# Mutating a nanobody against a cyanobacterial DUF2470 protein

The target is a DUF2470 domain-containing protein from Cyanobacteriota: MSGSISKNISDRICKHMNEDHIDALLIYAQVYGSVEDASAAQMQAIDNHGMDLNVQVFDGAAVPVRINFDHTLSDAEDAHHTLIEMVKRARQSPRSPHQAMSKSRL

The starting binder is a nanobody (VHH): EVQLVESGGGLVQPGGSLTLSCAASGSSSRILAAAWYRQAPGKKRELVAGISLLGTLKYMDSVKGRFTISRDNAKNSVYLQMNSLRAEDTAVYYCAATLSGLGARWYWGQGTLVTVSS

Structure prediction before any mutation:
Amino acid sequence: MSGSISKNISDRICKHMNEDHIDALLIYAQVYGSVEDASAAQMQAIDNHGMDLNVQVFDGAAVPVRINFDHTLSDAEDAHHTLIEMVKRARQSPRSPHQAMSKSRL
Amino acid sequence: EVQLVESGGGLVQPGGSLTLSCAASGSSSRILAAAWYRQAPGKKRELVAGISLLGTLKYMDSVKGRFTISRDNAKNSVYLQMNSLRAEDTAVYYCAATLSGLGARWYWGQGTLVTVSS
Repeated sequence: MSGSISKNISDRICKHMNEDHIDALLIYAQVYGSVEDASAAQMQAIDNHGMDLNVQVFDGAAVPVRINFDHTLSDAEDAHHTLIEMVKRARQSPRSPHQAMSKSRL
Repeated sequence: EVQLVESGGGLVQPGGSLTLSCAASGSSSRILAAAWYRQAPGKKRELVAGISLLGTLKYMDSVKGRFTISRDNAKNSVYLQMNSLRAEDTAVYYCAATLSGLGARWYWGQGTLVTVSS
């Protein structure tokens, strides 16, 4: 399939995200995966329709979380842009009370 | 080598207060999620308080209202304010955190002793 995200491409994206972008993974888990107290996350796979994360809440067991994209990815470059846009949108759109955010800043 | 360094432990009377601090040293890596754990002699280590990247807080039931976890991103540090201390709070307190750019793992401090005794 032209534009499919192969296993090799998925593995490379996962390796990059797991090594360098743990902050983004936590945002995906908290905002799009609805795991508000996520404390660790790993990307296990990404395909043209979404991504699979393993997510932990502190010393709890890792739980699989599926996050679907809002469109079908056309290629790896679209995956890159989509992942960046998801972080930008999440940072712009508060999903938790301002009171909780104020406490965390201190 | 990146290390978390705790400080602020000591001997305190019941009803007293202590502030524990945890800083990441030896790196420009940022603290993302963080938690304080404690372990009393002969007991299992337990989560005391946690703070997620986006600021969601979690506390064990017995410390709610007495302890406050906070983060200072400018100092790359996490704090535990402990008020109204009780004898059962006596333990070694450990800071744990995930750090930016260092893979998906928890880093742990060496611990700081808190003793609550008359």

The site has two main parts. A helical face of the target presents hydrophobic I22, L26 and I27 among polar D23 and Q30. Beside it, a region of loops and strands offers E36, D37, S39, A40 and the aromatic ring of F58. In the starting complex, binder L32, L53 and L54 lie against the helix, while binder A35, L47, K58 and W106 gather around target F58.

All structures and binding outcomes here are computed predictions, with nothing measured. Residues are numbered sequentially along each chain, without an antibody numbering scheme.

## 1. L32R

Predicted binding is reduced by L32R in CDR1, so the starting design remains the running best. The leucine rests against target I22, D23 and L26, whereas the arginine variant cannot be placed reliably. Arginine might seem a natural partner for D23, but the two hydrophobic neighbours probably make this a poor place for a charge.

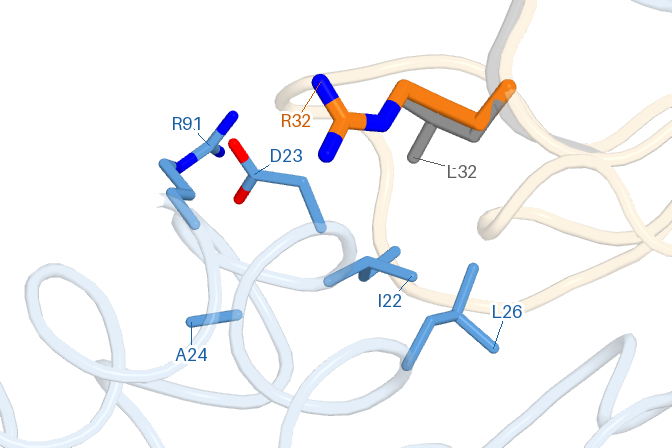
L32R laid onto the earlier pose, with the old side chain gray, the new one orange and target I22, D23, L26 and R91 blue. These views use one predicted model apiece and draw its polar contacts as dashes; a bond that most other predictions lack is treated as absent in the text.

## 2. L53Y and K58R

Together, the CDR2 mutations L53Y and K58R are expected to enhance affinity greatly, and both are carried forward. Binder Y53 keeps the leucine's contacts with target D23 and L26 and extends to I27. Binder R58 stays against target F58, as the lysine does, and adds a salt bridge to target D37. Nearby, binder T56 gains a hydrogen bond to target Q30.

Wider coverage of the helix and a new charge pair are both plausible contributors, but this variant cannot separate them.

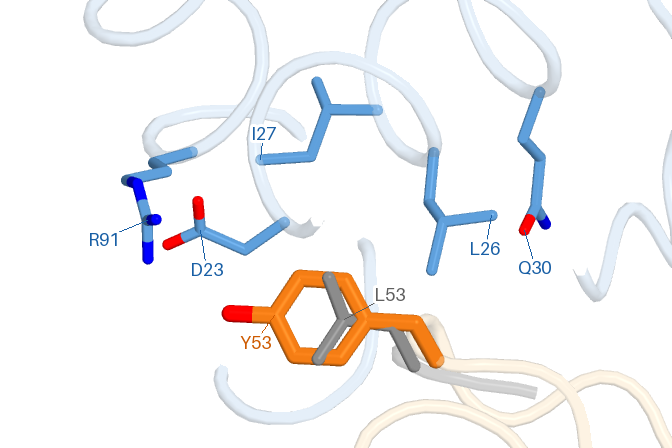
L53Y with target D23, L26, I27, Q30 and R91.

## 3. G50W and G101H

The modelled interaction gets much weaker with G50W in CDR2 and G101H in CDR3, and neither is kept. In the running best, binder G50 only grazes target F58 and binder G101 only grazes target E19. The variant has no dependable binding mode. There may be too little room for the rings, or the backbone may need glycine's flexibility, and either mutation could be responsible.

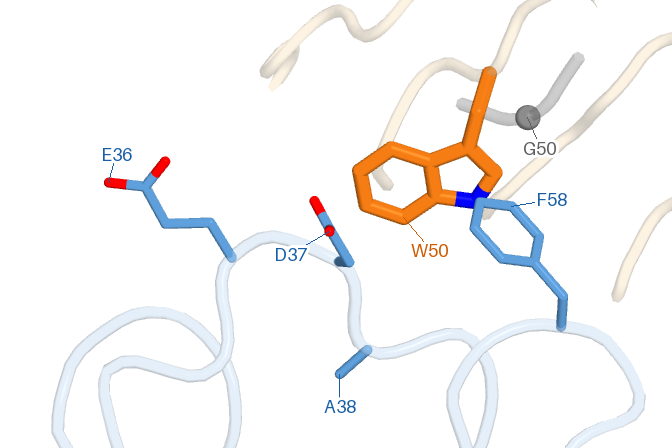
G50W with target E36, D37, A38 and F58.

## 4. A35L and R58Q

Combining A35L with R58Q sharply reduces predicted binding, so the running best stands. Binder A35 and R58 both touch target F58, and the arginine also pairs with target D37. After the mutations, no convincing complex emerges. Glutamine cannot form the salt bridge, and leucine may crowd the phenylalanine ring, though their shares of the loss are unknown.

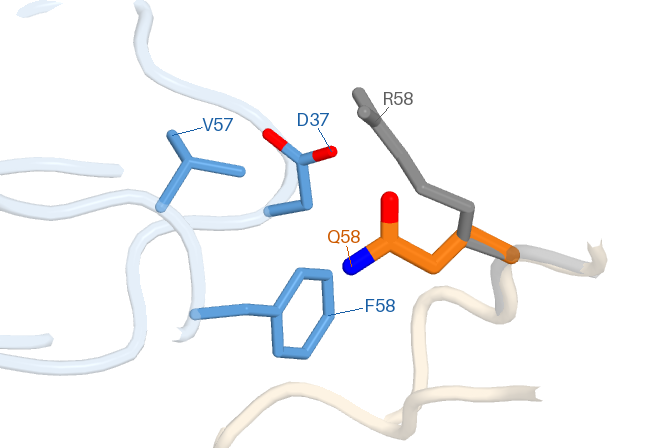
R58Q superimposed on the earlier pose, near target D37, V57 and F58.

## 5. L54Q

L54Q is expected to reduce affinity substantially and is dropped. In the running best, this CDR2 leucine lies against target I27 and Q30; with glutamine, the nanobody's placement becomes uncertain. The two side chains are broadly similar in size, which suggests that the loss comes from putting a polar amide where the helix favors a nonpolar surface.

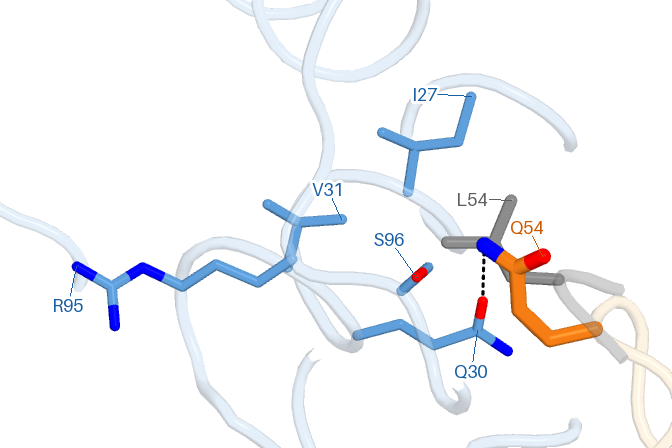
L54Q with target I27, Q30, V31, R95 and S96.

## 6. L32K

With L32K, the modelled interaction becomes far weaker, and leucine stays. Its contacts with target I22, D23 and L26 give way to a complex too uncertain to interpret. Lysine has a long aliphatic stem, but like arginine it ends in a charge, and it apparently cannot stand in for a branched hydrocarbon on this patch.

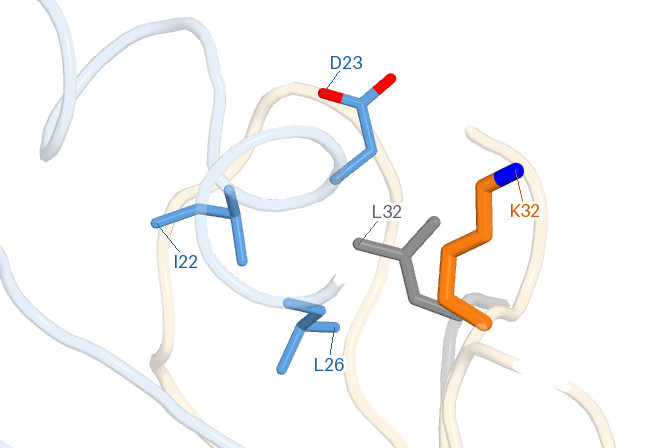
L32K placed on the earlier pose beside target I22, D23 and L26.

## 7. Y53H

Predicted binding falls steeply with Y53H, which is not kept. Binder Y53 spans target D23, L26 and I27, while the histidine variant finds no well-defined position on the target. An aromatic ring alone seems insufficient. Histidine is smaller and more polar than tyrosine, and probably covers the hydrophobic side of the helix less well.

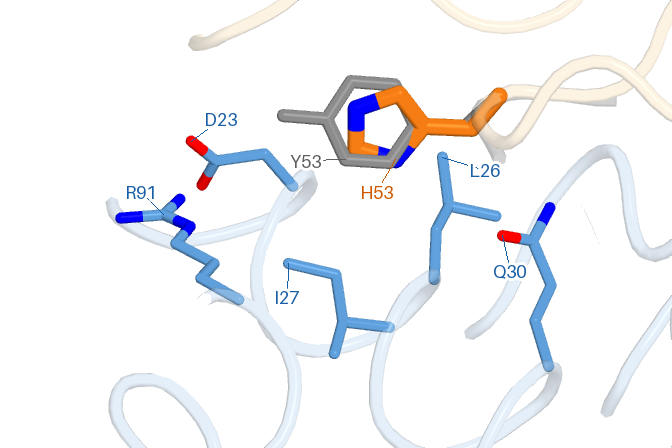
Y53H with target D23, L26, I27, Q30 and R91.

## 8. G55A

G55A in CDR2 weakens the modelled interaction, leaving the running best as it is. Neither glycine nor alanine makes a consistent target contact here, but the neighbouring binder residue T56 loses its packing against target E36. The effect may therefore be indirect: glycine allows backbone angles that alanine disfavors, and the loop may need them to position T56.

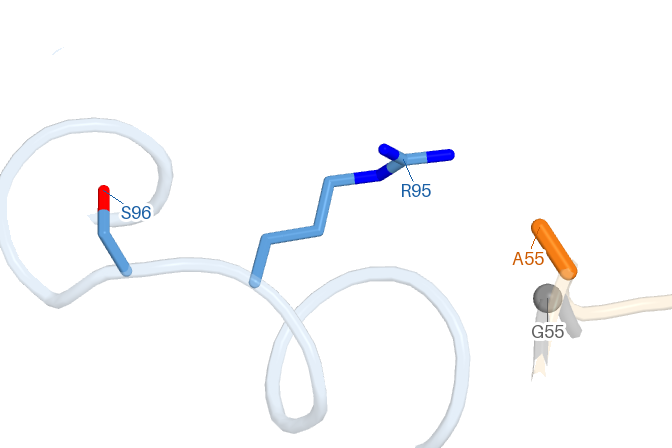
G55A with target R95 and S96.

## 9. L32Q

A large reduction in affinity is expected from L32Q, and it is discarded. Where leucine fits against target I22, D23 and L26, glutamine yields no trustworthy arrangement of the two proteins. Because glutamine is neutral, charge alone cannot explain the losses at binder position 32. The likelier common cause is the removal of leucine's hydrophobic contact.

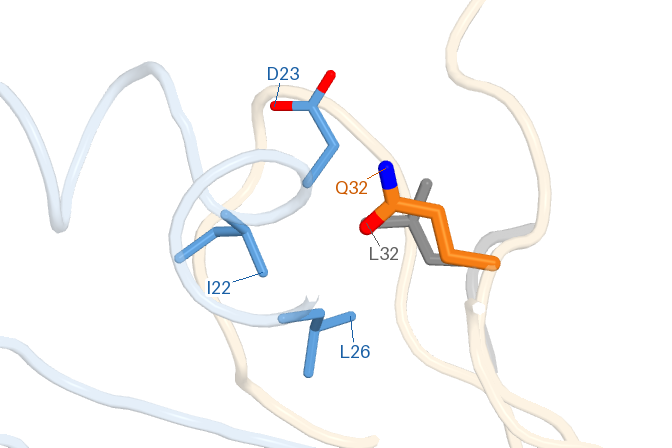
L32Q overlaid on the earlier pose, with target I22, D23 and L26.

## 10. W106L

Predicted binding is improved by W106L in CDR3, and this variant becomes the running best. The tryptophan lies against target S39 and F58, whereas the leucine only brushes target S39, A40 and Q56.

Other contacts rearrange. Binder Y37 moves its hydrogen bond from the backbone of target D59 to that of F58, and binder L47 takes over from Y37 in touching D59. Binder S52 gains a hydrogen bond to the backbone of target E36, while binder T56 loses its bond to target Q30. Removing the bulky indole may let the rest of the nanobody settle more comfortably.

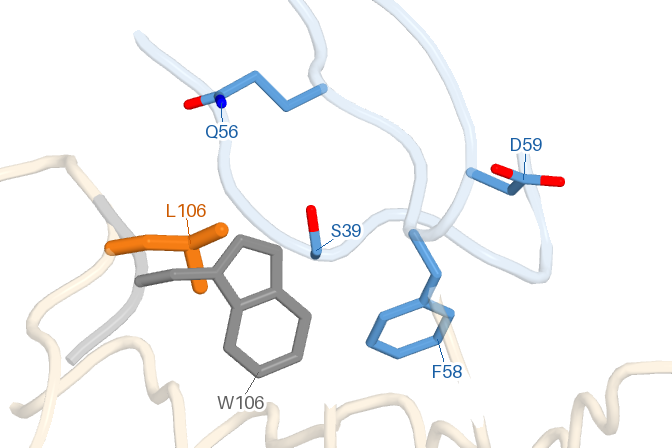
W106L with target S39, Q56, F58 and D59.

## 11. A34I and I51W

The pair A34I and I51W greatly reduces predicted binding and is not carried forward. Both binder positions make only glancing contact with target F58, before and after, so the contacts do not explain the result. These positions usually face into a nanobody's core, where larger side chains could disturb the support for CDR1 and CDR2.

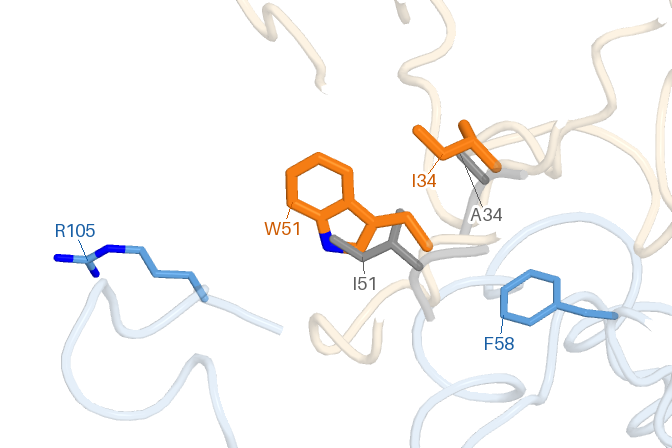
I51W and A34I with target F58 and R105.

## 12. T98S

The modelled interaction gets stronger with T98S in CDR3, which joins the running best. Serine preserves the threonine's hydrogen bond to the backbone of target S39 but gives up its contact with target L26. Meanwhile, binder L106 comes to rest against target A40. One reading is that losing a methyl group lets CDR3 sit closer to the strand while the useful hydroxyl stays in place.

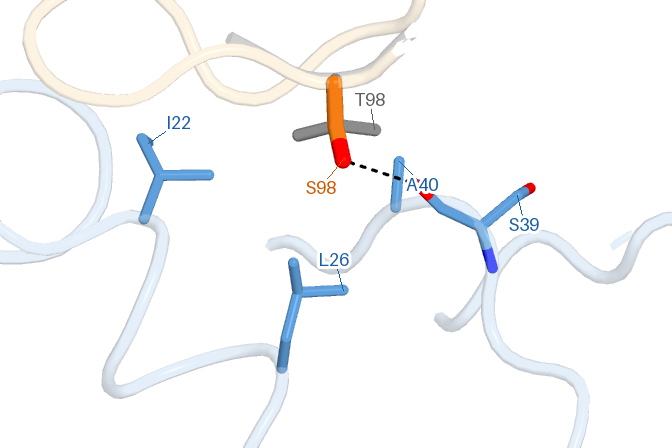
T98S with target I22, L26, S39 and A40.

## 13. L54Y and R58K

L54Y together with R58K is expected to reduce affinity, so neither is adopted. Binder L54 now touches target Q30 and R95, and its backbone hydrogen-bonds to Q30. Tyrosine keeps these contacts, reaches target I27, V31, S96 and P97, and hydrogen-bonds to the backbone of target A90. Binder K58 retains the salt bridge to target D37 and the contact with F58, but lacks arginine's packing against D37.

Elsewhere, binder Y53 gains contact with target P97, and binder T56 loses its hydrogen bond to the backbone of target E36. The broader footprint apparently does not repay its costs.

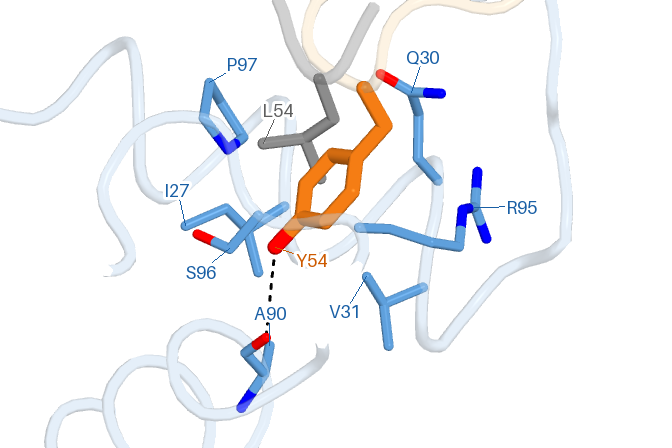
L54Y with target I27, Q30, V31, A90, R95, S96 and P97.

## 14. L54W

Predicted binding is much reduced with L54W, and the running best keeps its leucine. Tryptophan still touches target Q30 and R95 and adds V31, S96 and P97. It hydrogen-bonds to Q30, in place of the bond made by the leucine's backbone. The added contacts do not account for the loss. Possibly the large ring fits only with strain in CDR2 or in the target segment around R95.

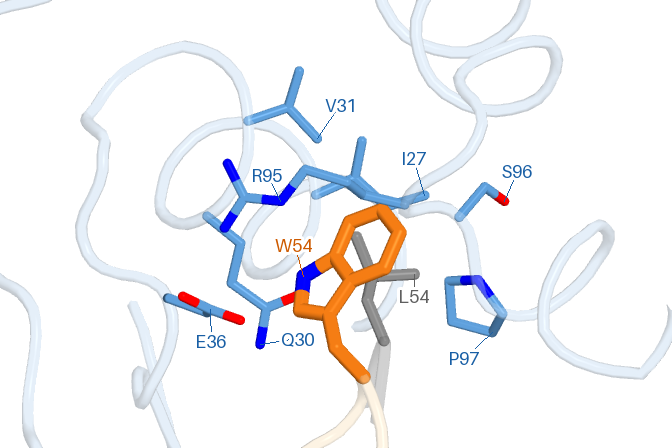
L54W with target I27, Q30, V31, E36, R95, S96 and P97.

## 15. L54Y

On its own, L54Y makes the modelled interaction far weaker and is set aside. Tyrosine again reaches beyond the leucine's contacts to target I27, V31, S96, P97 and the A90 backbone. Binder Y53 gains target P97 but loses D23, and binder T56 again loses its bond to the target E36 backbone. The ring may be drawing its neighbours out of position.

The predicted loss is milder when R58K accompanies this mutation, so arginine cannot be assumed to beat lysine at binder position 58 in every setting.

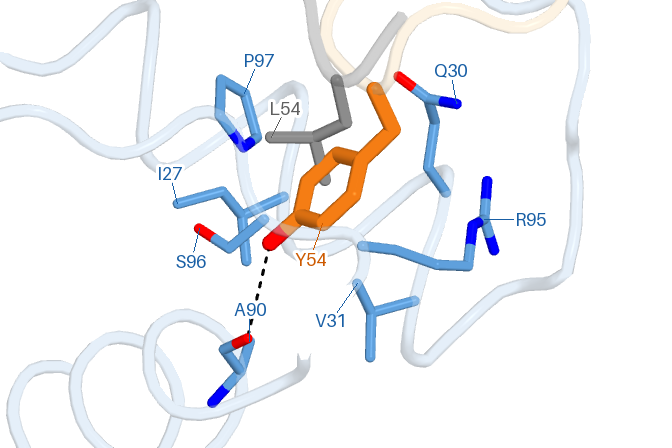
L54Y among target I27, Q30, V31, A90, R95, S96 and P97.

## 16. S98V

S98V is expected to reduce affinity markedly, so serine is retained. Valine touches target A40 but has no hydroxyl to replace serine's hydrogen bond to the target S39 backbone. The nanobody shifts: binder A104 loses its packing against target N18 and binder L106 loses S39 and A40, while binder T56 picks up target D37.

Valine is shaped much like threonine, which does make the hydrogen bond. That points to the hydroxyl as a likely anchor for CDR3.

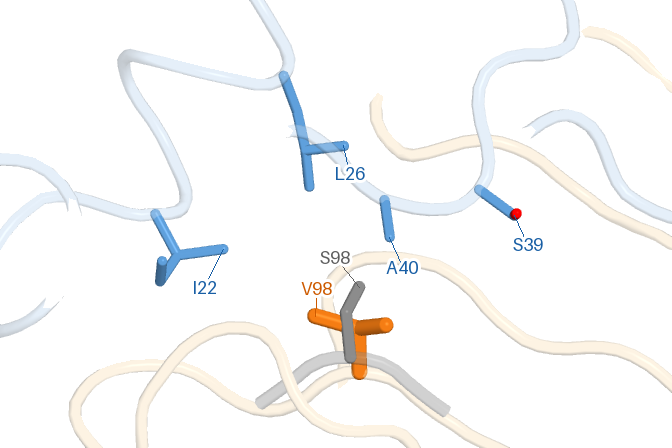
S98V with target I22, L26, S39 and A40.

## 17. L32E and R58T

With L32E and R58T, predicted binding drops heavily, and both are discarded. The variant gives no credible docking geometry. Glutamate replaces leucine's contact with target I22, D23 and L26 with a negative charge that D23 could repel. Threonine is too short to copy arginine's packing against target D37 and F58, and cannot form its salt bridge. Either change, or both, could explain the loss.

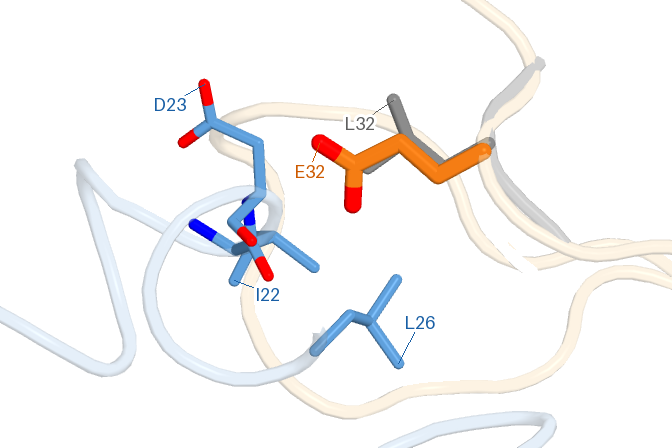
L32E mapped onto the earlier pose, beside target I22, D23 and L26.

## 18. A35W

The modelled interaction is greatly weakened by A35W, which is not kept. Binder A35 meets target F58 with just a methyl group, and with tryptophan the binding orientation is unresolved. The indole probably occupies space that the target's ring needs. The variant containing A35L agrees with this reading, although it carries a second mutation.

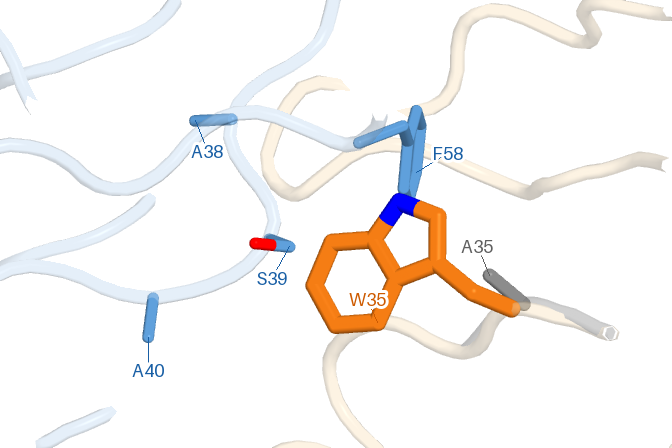
A35W laid over the earlier pose, with target A38, S39, A40 and F58.

## The final design

The overall best is variant 12, carrying L53Y, K58R, T98S and W106L: EVQLVESGGGLVQPGGSLTLSCAASGSSSRILAAAWYRQAPGKKRELVAGISYLGTLRYMDSVKGRFTISRDNAKNSVYLQMNSLRAEDTAVYYCAASLSGLGARLYWGQGTLVTVSS

Its predicted binding is much improved over the start, and its interface is modelled with confidence.

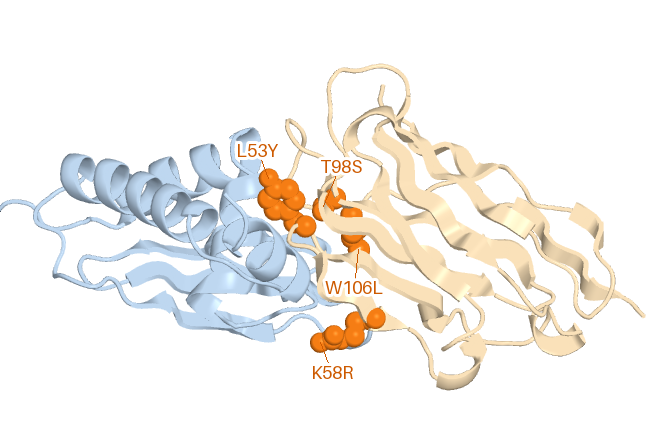
The whole final complex, with the target pale blue, the binder pale orange and the side chains that differ from the start as orange spheres.

## What this target wants from a binder

On the target helix, the predictions favor well-fitted hydrophobic side chains. Binder L32 covers target I22 and L26, and binder Y53 spans target D23, L26 and I27 while hydrogen-bonding to R91. Leucine suits binder position 54, where both a polar amide and larger rings fare much worse.

Around target F58, the favored design keeps binder A35 and G50 small, with L47 and Y37 contributing from the framework. A long, positive side chain at binder position 58 pairs with target D37. Binder S52 and T56 hydrogen-bond to the target E36 backbone, with G55 probably helping to shape their loop. In CDR3, the predictions prefer a small hydroxyl at 98 for the target S39 backbone, and leucine over tryptophan at 106.

They argue against polar or charged residues at binder position 32, histidine at 53, aromatic rings at 54, bulk at 35 and loss of the hydroxyl at 98. On this surface, a smaller side chain that lets its neighbours settle can give better predicted binding than a larger one that touches more of the target.